# Shaping a nanobody against a Clostridium phosphate acyltransferase

The starting design is a 115-residue nanobody that sits against a largely helical face of a phosphate acyltransferase from Clostridium. Nothing here is measured in a lab: both the structures and the effect of each replacement are computed.

Target sequence, possibly one domain of the enzyme: MDLMKSLWEKAKSDKKKIVLAEGEEERNIEGCSKILKNELAHMILIGNKEKINETAKKLNVSIDRAEIIDPQTSEKVSTNTKEFYELRKHKGVTMEKAEQIVKDPIYFATMMVKMKDADGLVSG

Starting nanobody: EVQLVESGGGLVQTGDSLRLSCAASGSGIDLYVMAWFRQAPGKQRELVARVLLFEITFYADFAKVRFTISRDTAKQTVYLQMSSLRPEDTAVYYCAVKFPKDEYWGQGTQVTVSS

The predicted pose of the binder on its target:
């Protein structure tokens, strides 16, 4: 019986894209490496690329297959800002304020899920 | 300025349910990330659950099945519904709200679960 092999292949064929809002945190980098090693999801780490890579090296784990997005400089900032502004302008949020908000790692990751750039979010 | 008032803690028995409430004040609070943390005696404070914008929720592993975080925007209140309580859930439970560059904490409410 190859039931377990069939379940494993279904998981690999329907991988979700998971964004880790605190991508610079050691525990999240370690968890990311384990998920990638087991091919359970496509992984996105929010944070400074240099810091994330330095931390992964210090921990002796691999995150080579993870996407790293810096919320301060990402090309997605403009799109996230516009959408956040449209969703919250009735609350008095200006375009300038919206940009500041979406550059925060947790808010950046939240907007990625809202915009369908990711399927799920881990914040913790 | 944000102020948080927690309530609903107490002494309960194993298997009981308890609902914690955290009333938040201040303008724009619906733009905040809201969370529950807990701290058991002699341990570090740990995340229990968060509710983000667009009602996206996140739970610590120990809370995923037994606890539910929710928000009532009209009342500016966040809740933690705890079910099937165990002695290891004994802790001070803290409400927190976060916004970029802003972080506010309640004083905490004690939950004690007896055998």
């Amino acid at each position: 019986m190859d039931l377990m092999k069939s379940l494993w292949e279904k998981a690999k064929s329907d991988k979700k894209k998971i964004v880790l809002a605190e991508g610079e945190e050691e525990r999240n980098i370690e968890g990311c490496s384990k998920i990638l090693k087991n091919e359970l999801a496509h992984m996105i780490l929010i944070g400074n690329k240099e810091k994330i890579n330095e931390t992964a090296k210090k921990l002796n784990v691999s995150i080579d297959r993870a996407e790293i997005i810096d919320p301060q400089t990402s090309e997605k900032v403009s799109t996230n800002t516009k959408e956040f502004y449209e969703l919250r302008k009735h609350k008095g949020v200006t375009m300038e304020k919206a940009e500041q908000i979406v550059k925060d790692p947790i808010y950046f990751a939240t907007m990625m899920v809202k915009m369908k750039d990711a399927d799920g979010l881990v914040s913790g | 300025e944000v102020q948080l008032v927690e309530s609903g803690g107490g002494l309960v028995q194993t298997g009981d349910s308890l609902r914690l409430s955290c009333a938040a004040s201040g303008s724009g609070i619906d733009l905040y990330v809201m969370a529950w943390f807990r701290q058991a005696p002699g341990k570090q404070r740990e995340l229990v659950a968060r509710v983000l914008l667009f009602e996206i929720t996140f739970y610590a592993d120990f809370a995923k099945v037994r606890f539910t975080i929710s928000r009532d925007t009209a009342k500016q209140t966040v809740y933690l519904q705890m079910s099937s309580l165990r002695p290891e859930d004994t802790a001070v439970y803290y409400c927190a709200v976060k916004f970029p560059k802003d972080e506010y904490w309640g004083q905490g409410t004690q939950v004690t679960v007896s055998s």

Numbering is sequential along each chain, with no antibody scheme applied. All three binding loops meet the target. In CDR1, D30 forms a salt bridge with target K91, while L31 and V33 make backbone hydrogen bonds to target Y107. CDR2 lays L52, L53, F54, I56 and F58 across the target's helices and neighboring strand, and its R50 reaches target E22 and S123. In CDR3, F99 and P100 rest near target I101, D104 and Y107. Every replacement below is in the nanobody, and each variant is built from and compared with the running best.

1. What does F54N do in CDR2? It is disfavored by the calculation. The phenylalanine lies among target L87, T110, M111 and K114, and with asparagine the nanobody cannot be placed reliably. A small polar amide is probably a poor substitute for a ring in these mostly greasy surroundings.

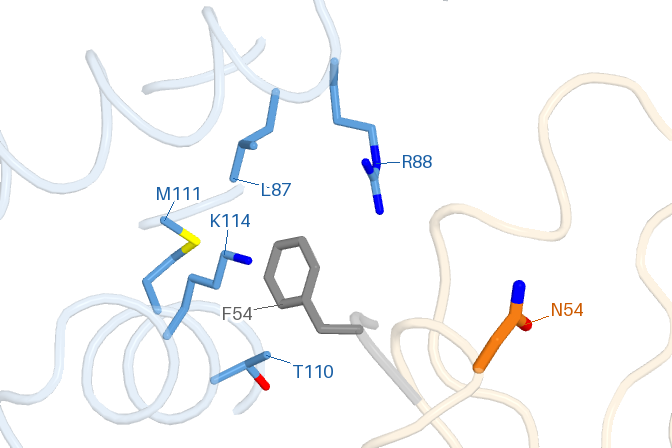
F54N, laid onto the earlier design's pose near target L87, T110, M111 and K114, with the old side chain gray, the new one orange and target residues blue. Here and below, any dashes link polar atoms that lie close in one sampled model; some don't hold up in repeat predictions, and the text doesn't count them.

2. How does F58S+K98E fare? The pair ranks lower, and its pose is uncertain. F58 in CDR2 covers target V122, S123 and G124, while K98 in CDR3 only grazes target Y107. Lost nonpolar surface or the reversed charge could be responsible, and this variant cannot separate them.

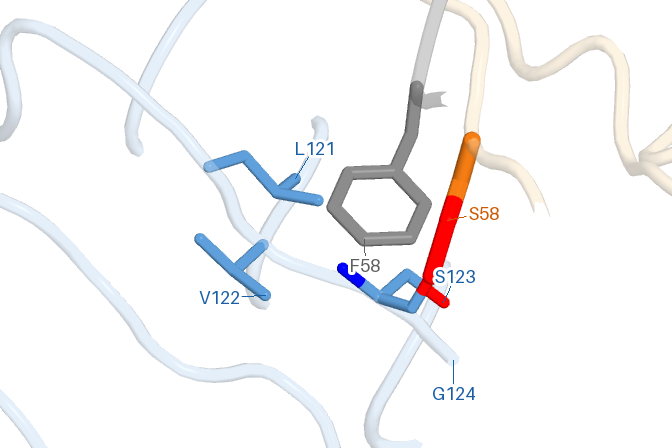
F58S beside target L121, V122, S123 and G124.

3. What happens with L52I in CDR2? It scores far below the running best. The leucine nestles against target I106 and L121, whereas its isomer yields no dependable pose. Isoleucine is similarly hydrophobic but branches nearer the backbone, so shape is the likely issue.

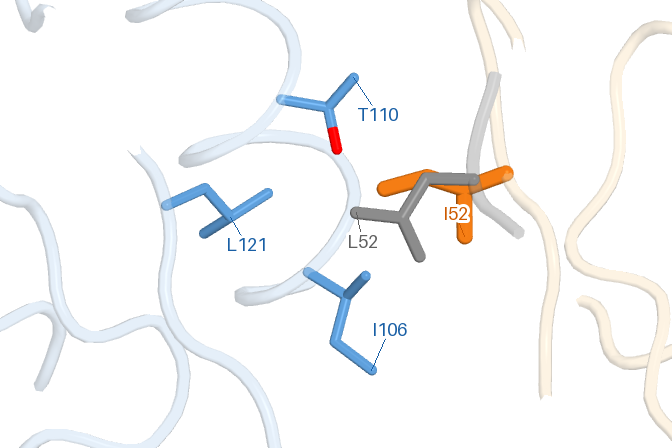
L52I with target I106, T110 and L121.

4. What is the effect of F99K in CDR3? It is predicted to be neutral, so F99 stays. The ring touches target K97, I101 and Y107, while the lysine finds no lasting partner, and L31 and P100 lose contacts with target Y107. A new salt bridge from neighboring K98 to target D104 may compensate.

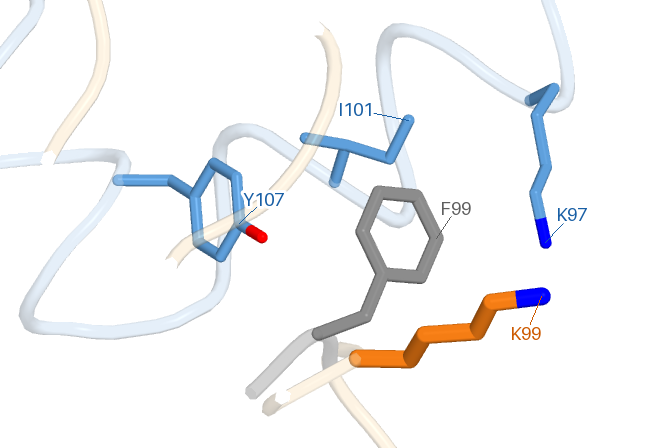
F99K near target K97, I101 and Y107.

5. And P100V, one position along? This variant ranks higher and becomes the running best. Proline contacts target D104 and Y107; valine keeps D104 and trades Y107 for I101. That hydrophobic pairing, or a less constrained loop, may explain the gain. It comes despite the loss of V33's backbone hydrogen bond to target Y107 and R50's salt bridge with target E22.

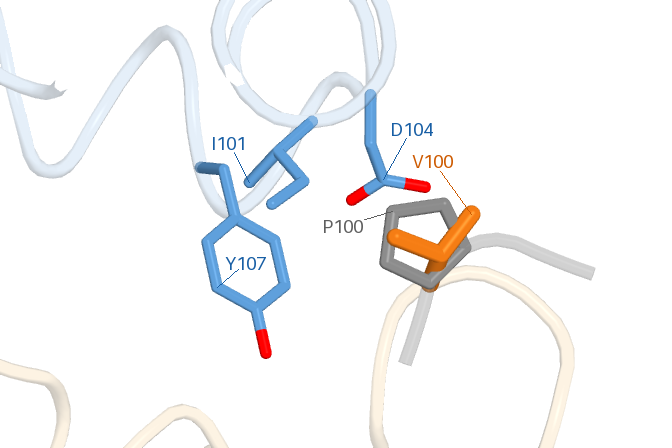
P100V with target I101, D104 and Y107.

6. Where does V100L take the same position? It is predicted to be beneficial and is carried forward. Leucine gives up valine's contact with target I101, keeps D104, and reaches Q100 and Y107. The longer side chain seems to span this patch more effectively.

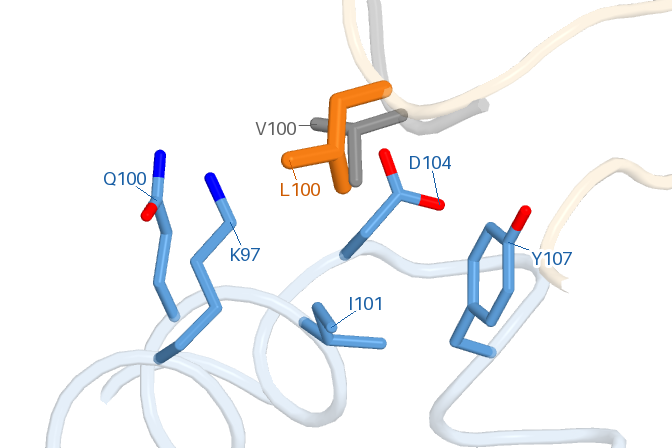
V100L among target K97, Q100, I101, D104 and Y107.

7. Does V33T in CDR1 make a difference? The calculation finds it about level, and it is not adopted. Threonine has nearly valine's shape and leans on target Y107 in the same way, so the hydroxyl appears to be tolerated. Nearby, D30 gains contact with target K91.

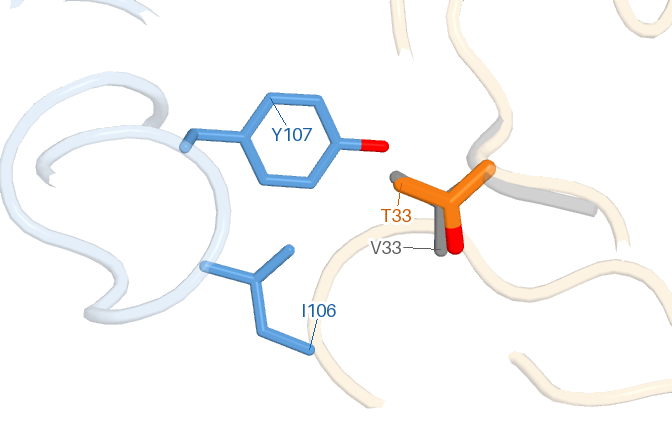
V33T next to target I106 and Y107.

8. What about V33T+F58V? Together they score above the running best, and both are kept. T33 now only brushes target Y107, while position 58 shifts from target V122 and S123 to L121, a natural hydrophobic partner for valine. D30 and L31 gain contacts with target K91 and F84, respectively, and R50 moves its hydrogen bond from target S123 to the backbone of G124. Since V33T alone is neutral, F58V probably drives the gain, though it may depend on the pairing.

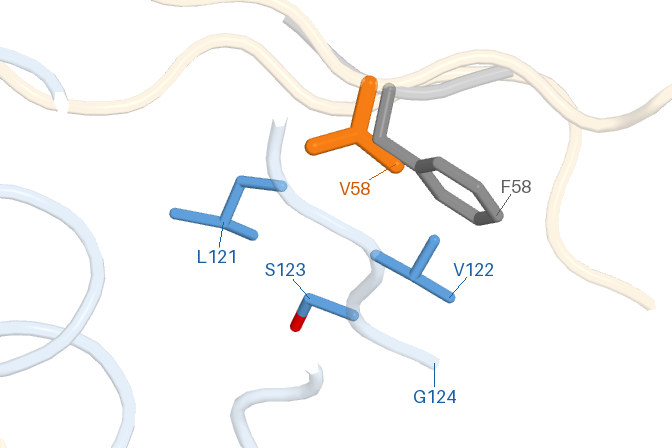
F58V beside target L121, V122, S123 and G124.

9. How does G28N in CDR1 compare? It ranks about the same, leaving the running best unchanged. Neither glycine nor asparagine holds a contact with the target. Elsewhere, T33, F54 and L100 gain contacts and L31 loses one, with no evident net effect.

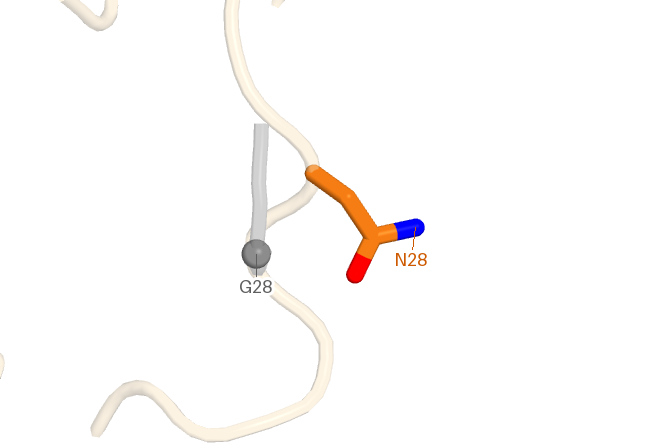
G28N, with no target residue close enough to be drawn.

10. What follows from R50K+I56T in CDR2? The combination is strongly disfavored by the calculation. Lysine retains arginine's hydrogen bond to the backbone of target G124 and adds one to S123. Threonine, however, gives up isoleucine's hold on target T110 and V113 and hardly reaches L121. L31 also loses target V93, and L100 loses target Y107. The lost nonpolar contacts may outweigh the extra hydrogen bond, but neither replacement is tested alone.

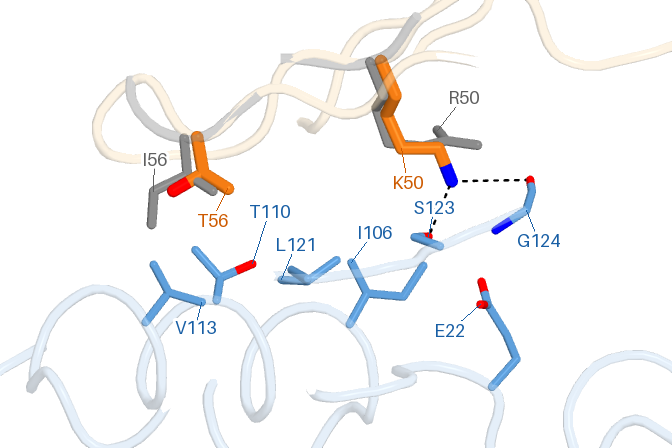
R50K and I56T with target E22, I106, T110, V113, L121, S123 and G124.

11. How does F54M+V58N turn out, also in CDR2? It ranks far lower, with no trustworthy pose. F54 by now contacts target F84 as well as L87, T110, M111 and K114, and V58 rests on target L121. Methionine is greasy but lacks a rigid, flat ring, and asparagine puts a polar group where valine meets leucine. Either could contribute.

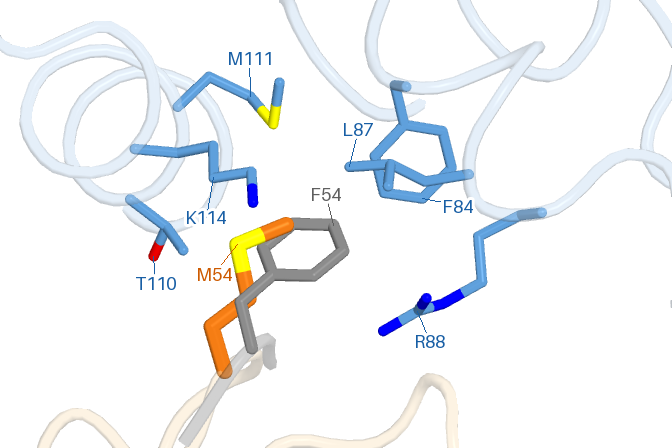
F54M among target F84, L87, R88, T110, M111 and K114.

12. What does L53Y bring to CDR2? It is predicted to be strongly deleterious. Leucine touches target F84 and Y107; tyrosine keeps F84, leaves Y107 and hydrogen bonds to R88. D30 gains a salt bridge to target R88 but loses close contact with K91, and L31 comes away from target F84 and V93. The larger side chain may disturb CDR1 more than the new polar bonds can repay.

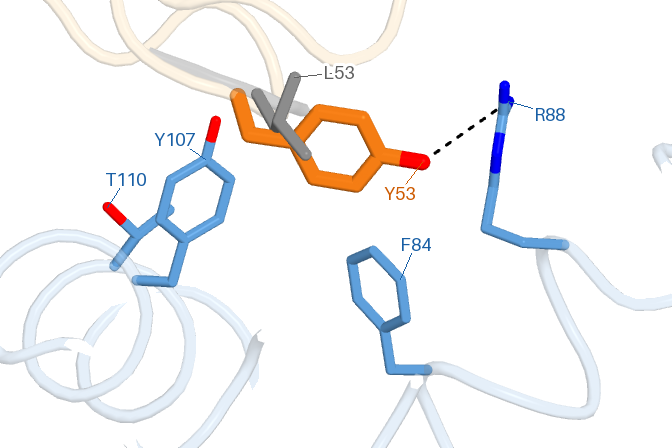
L53Y with target F84, R88, Y107 and T110.

13. Does E55G in CDR2 matter? The variant scores level with the running best and is set aside. Although it sits between F54 and I56, position 55 has no persistent target contact as either residue, which fits the lack of effect.

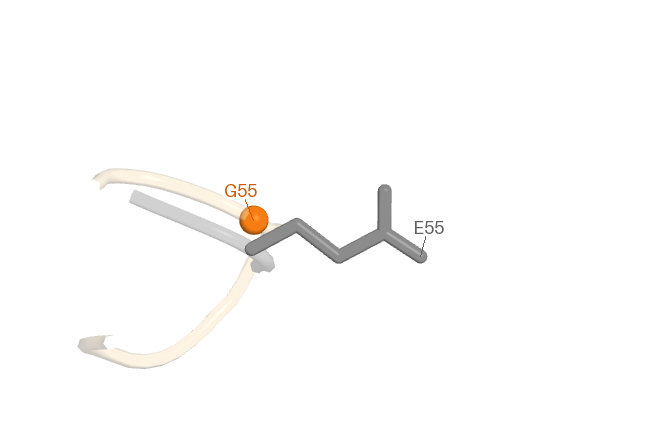
E55G, with no target residue near enough to show.

14. What comes of K98R in CDR3? The predicted effect is neutral, and lysine stays. Arginine preserves the backbone hydrogen bond to target Y107, adds a salt bridge with D104 and touches I106. These extra contacts do not explain the unchanged ranking.

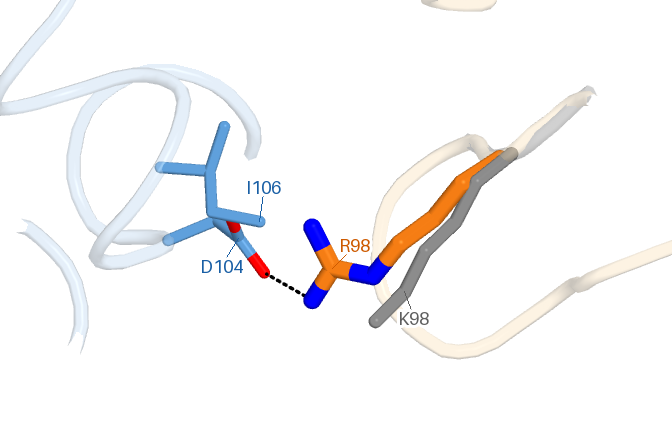
K98R near target D104 and I106.

15. How does L53W do? It falls far below the running best. Tryptophan touches the same target residues as leucine, F84 and Y107, but L31 loses its side-chain contacts with target F84, R88 and V93. As with tyrosine, the likely cost of a bulky ring here is crowding out CDR1.

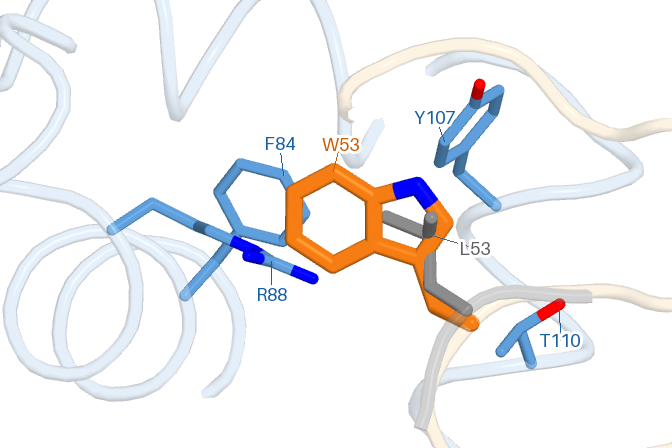
L53W with target F84, R88, Y107 and T110.

16. What is the outcome of R50F in CDR2? The calculation disfavors it by a wide margin. Phenylalanine cannot supply arginine's hydrogen bond to the backbone of target G124 and finds no stable alternative. Framework residue L47 also loses that glycine, L31 loses target F84, and L100 loses target Y107. T33 gains a backbone hydrogen bond to target Y107, apparently too little to compensate.

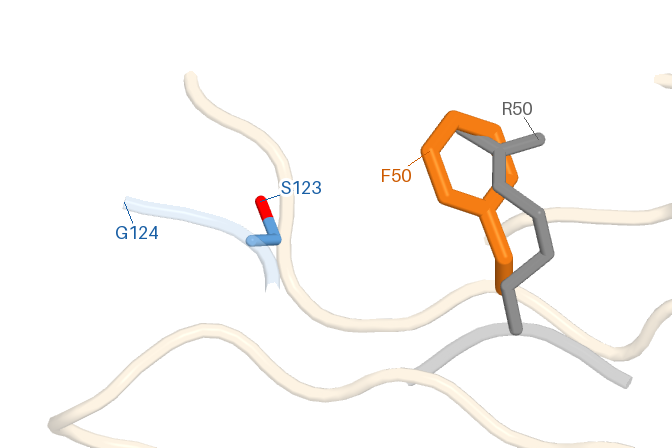
R50F beside target S123 and G124.

The overall best is variant 8, which differs from the start by V33T+F58V+P100L. It ranks far higher than the starting design, and its interface is predicted with confidence.

Final nanobody: EVQLVESGGGLVQTGDSLRLSCAASGSGIDLYTMAWFRQAPGKQRELVARVLLFEITVYADFAKVRFTISRDTAKQTVYLQMSSLRPEDTAVYYCAVKFLKDEYWGQGTQVTVSS

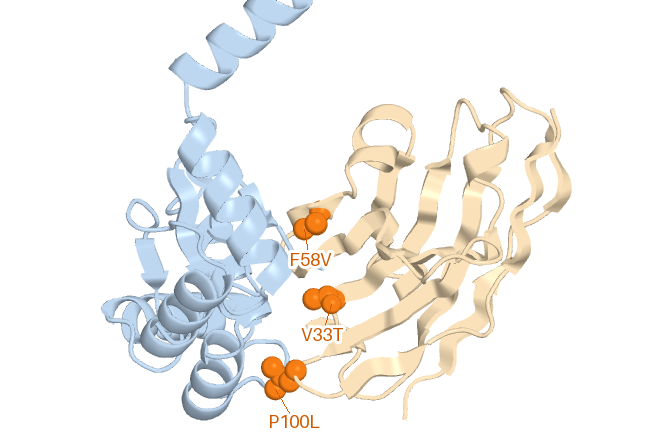
The whole final complex, with the target pale blue, the nanobody pale orange and side chains that differ from the start as orange spheres.

For this target, the predictions favor a well-fitted hydrophobic CDR2. That means leucine at 52 against target L121, leucine at 53 against target F84 and Y107, and phenylalanine at 54 among the helices. Isoleucine at 56 and valine at 58 complete the surface, though the evidence for them comes from paired replacements. Position 50 appears to need a hydrogen-bond donor for the backbone of target G124, with arginine the supported choice.

On either side, the favored design keeps L31 against target F84, R88 and V93, and places leucine at 100 across target Q100, D104 and Y107. Nanobody positions 28, 33, 55, 98 and 99 each tolerate the single replacement tried. The predictions argue against isoleucine at 52, bulky aromatics at 53, and removing the ring at 54 or the donor at 50. They also caution against adding polar bonds at the expense of the nonpolar fit.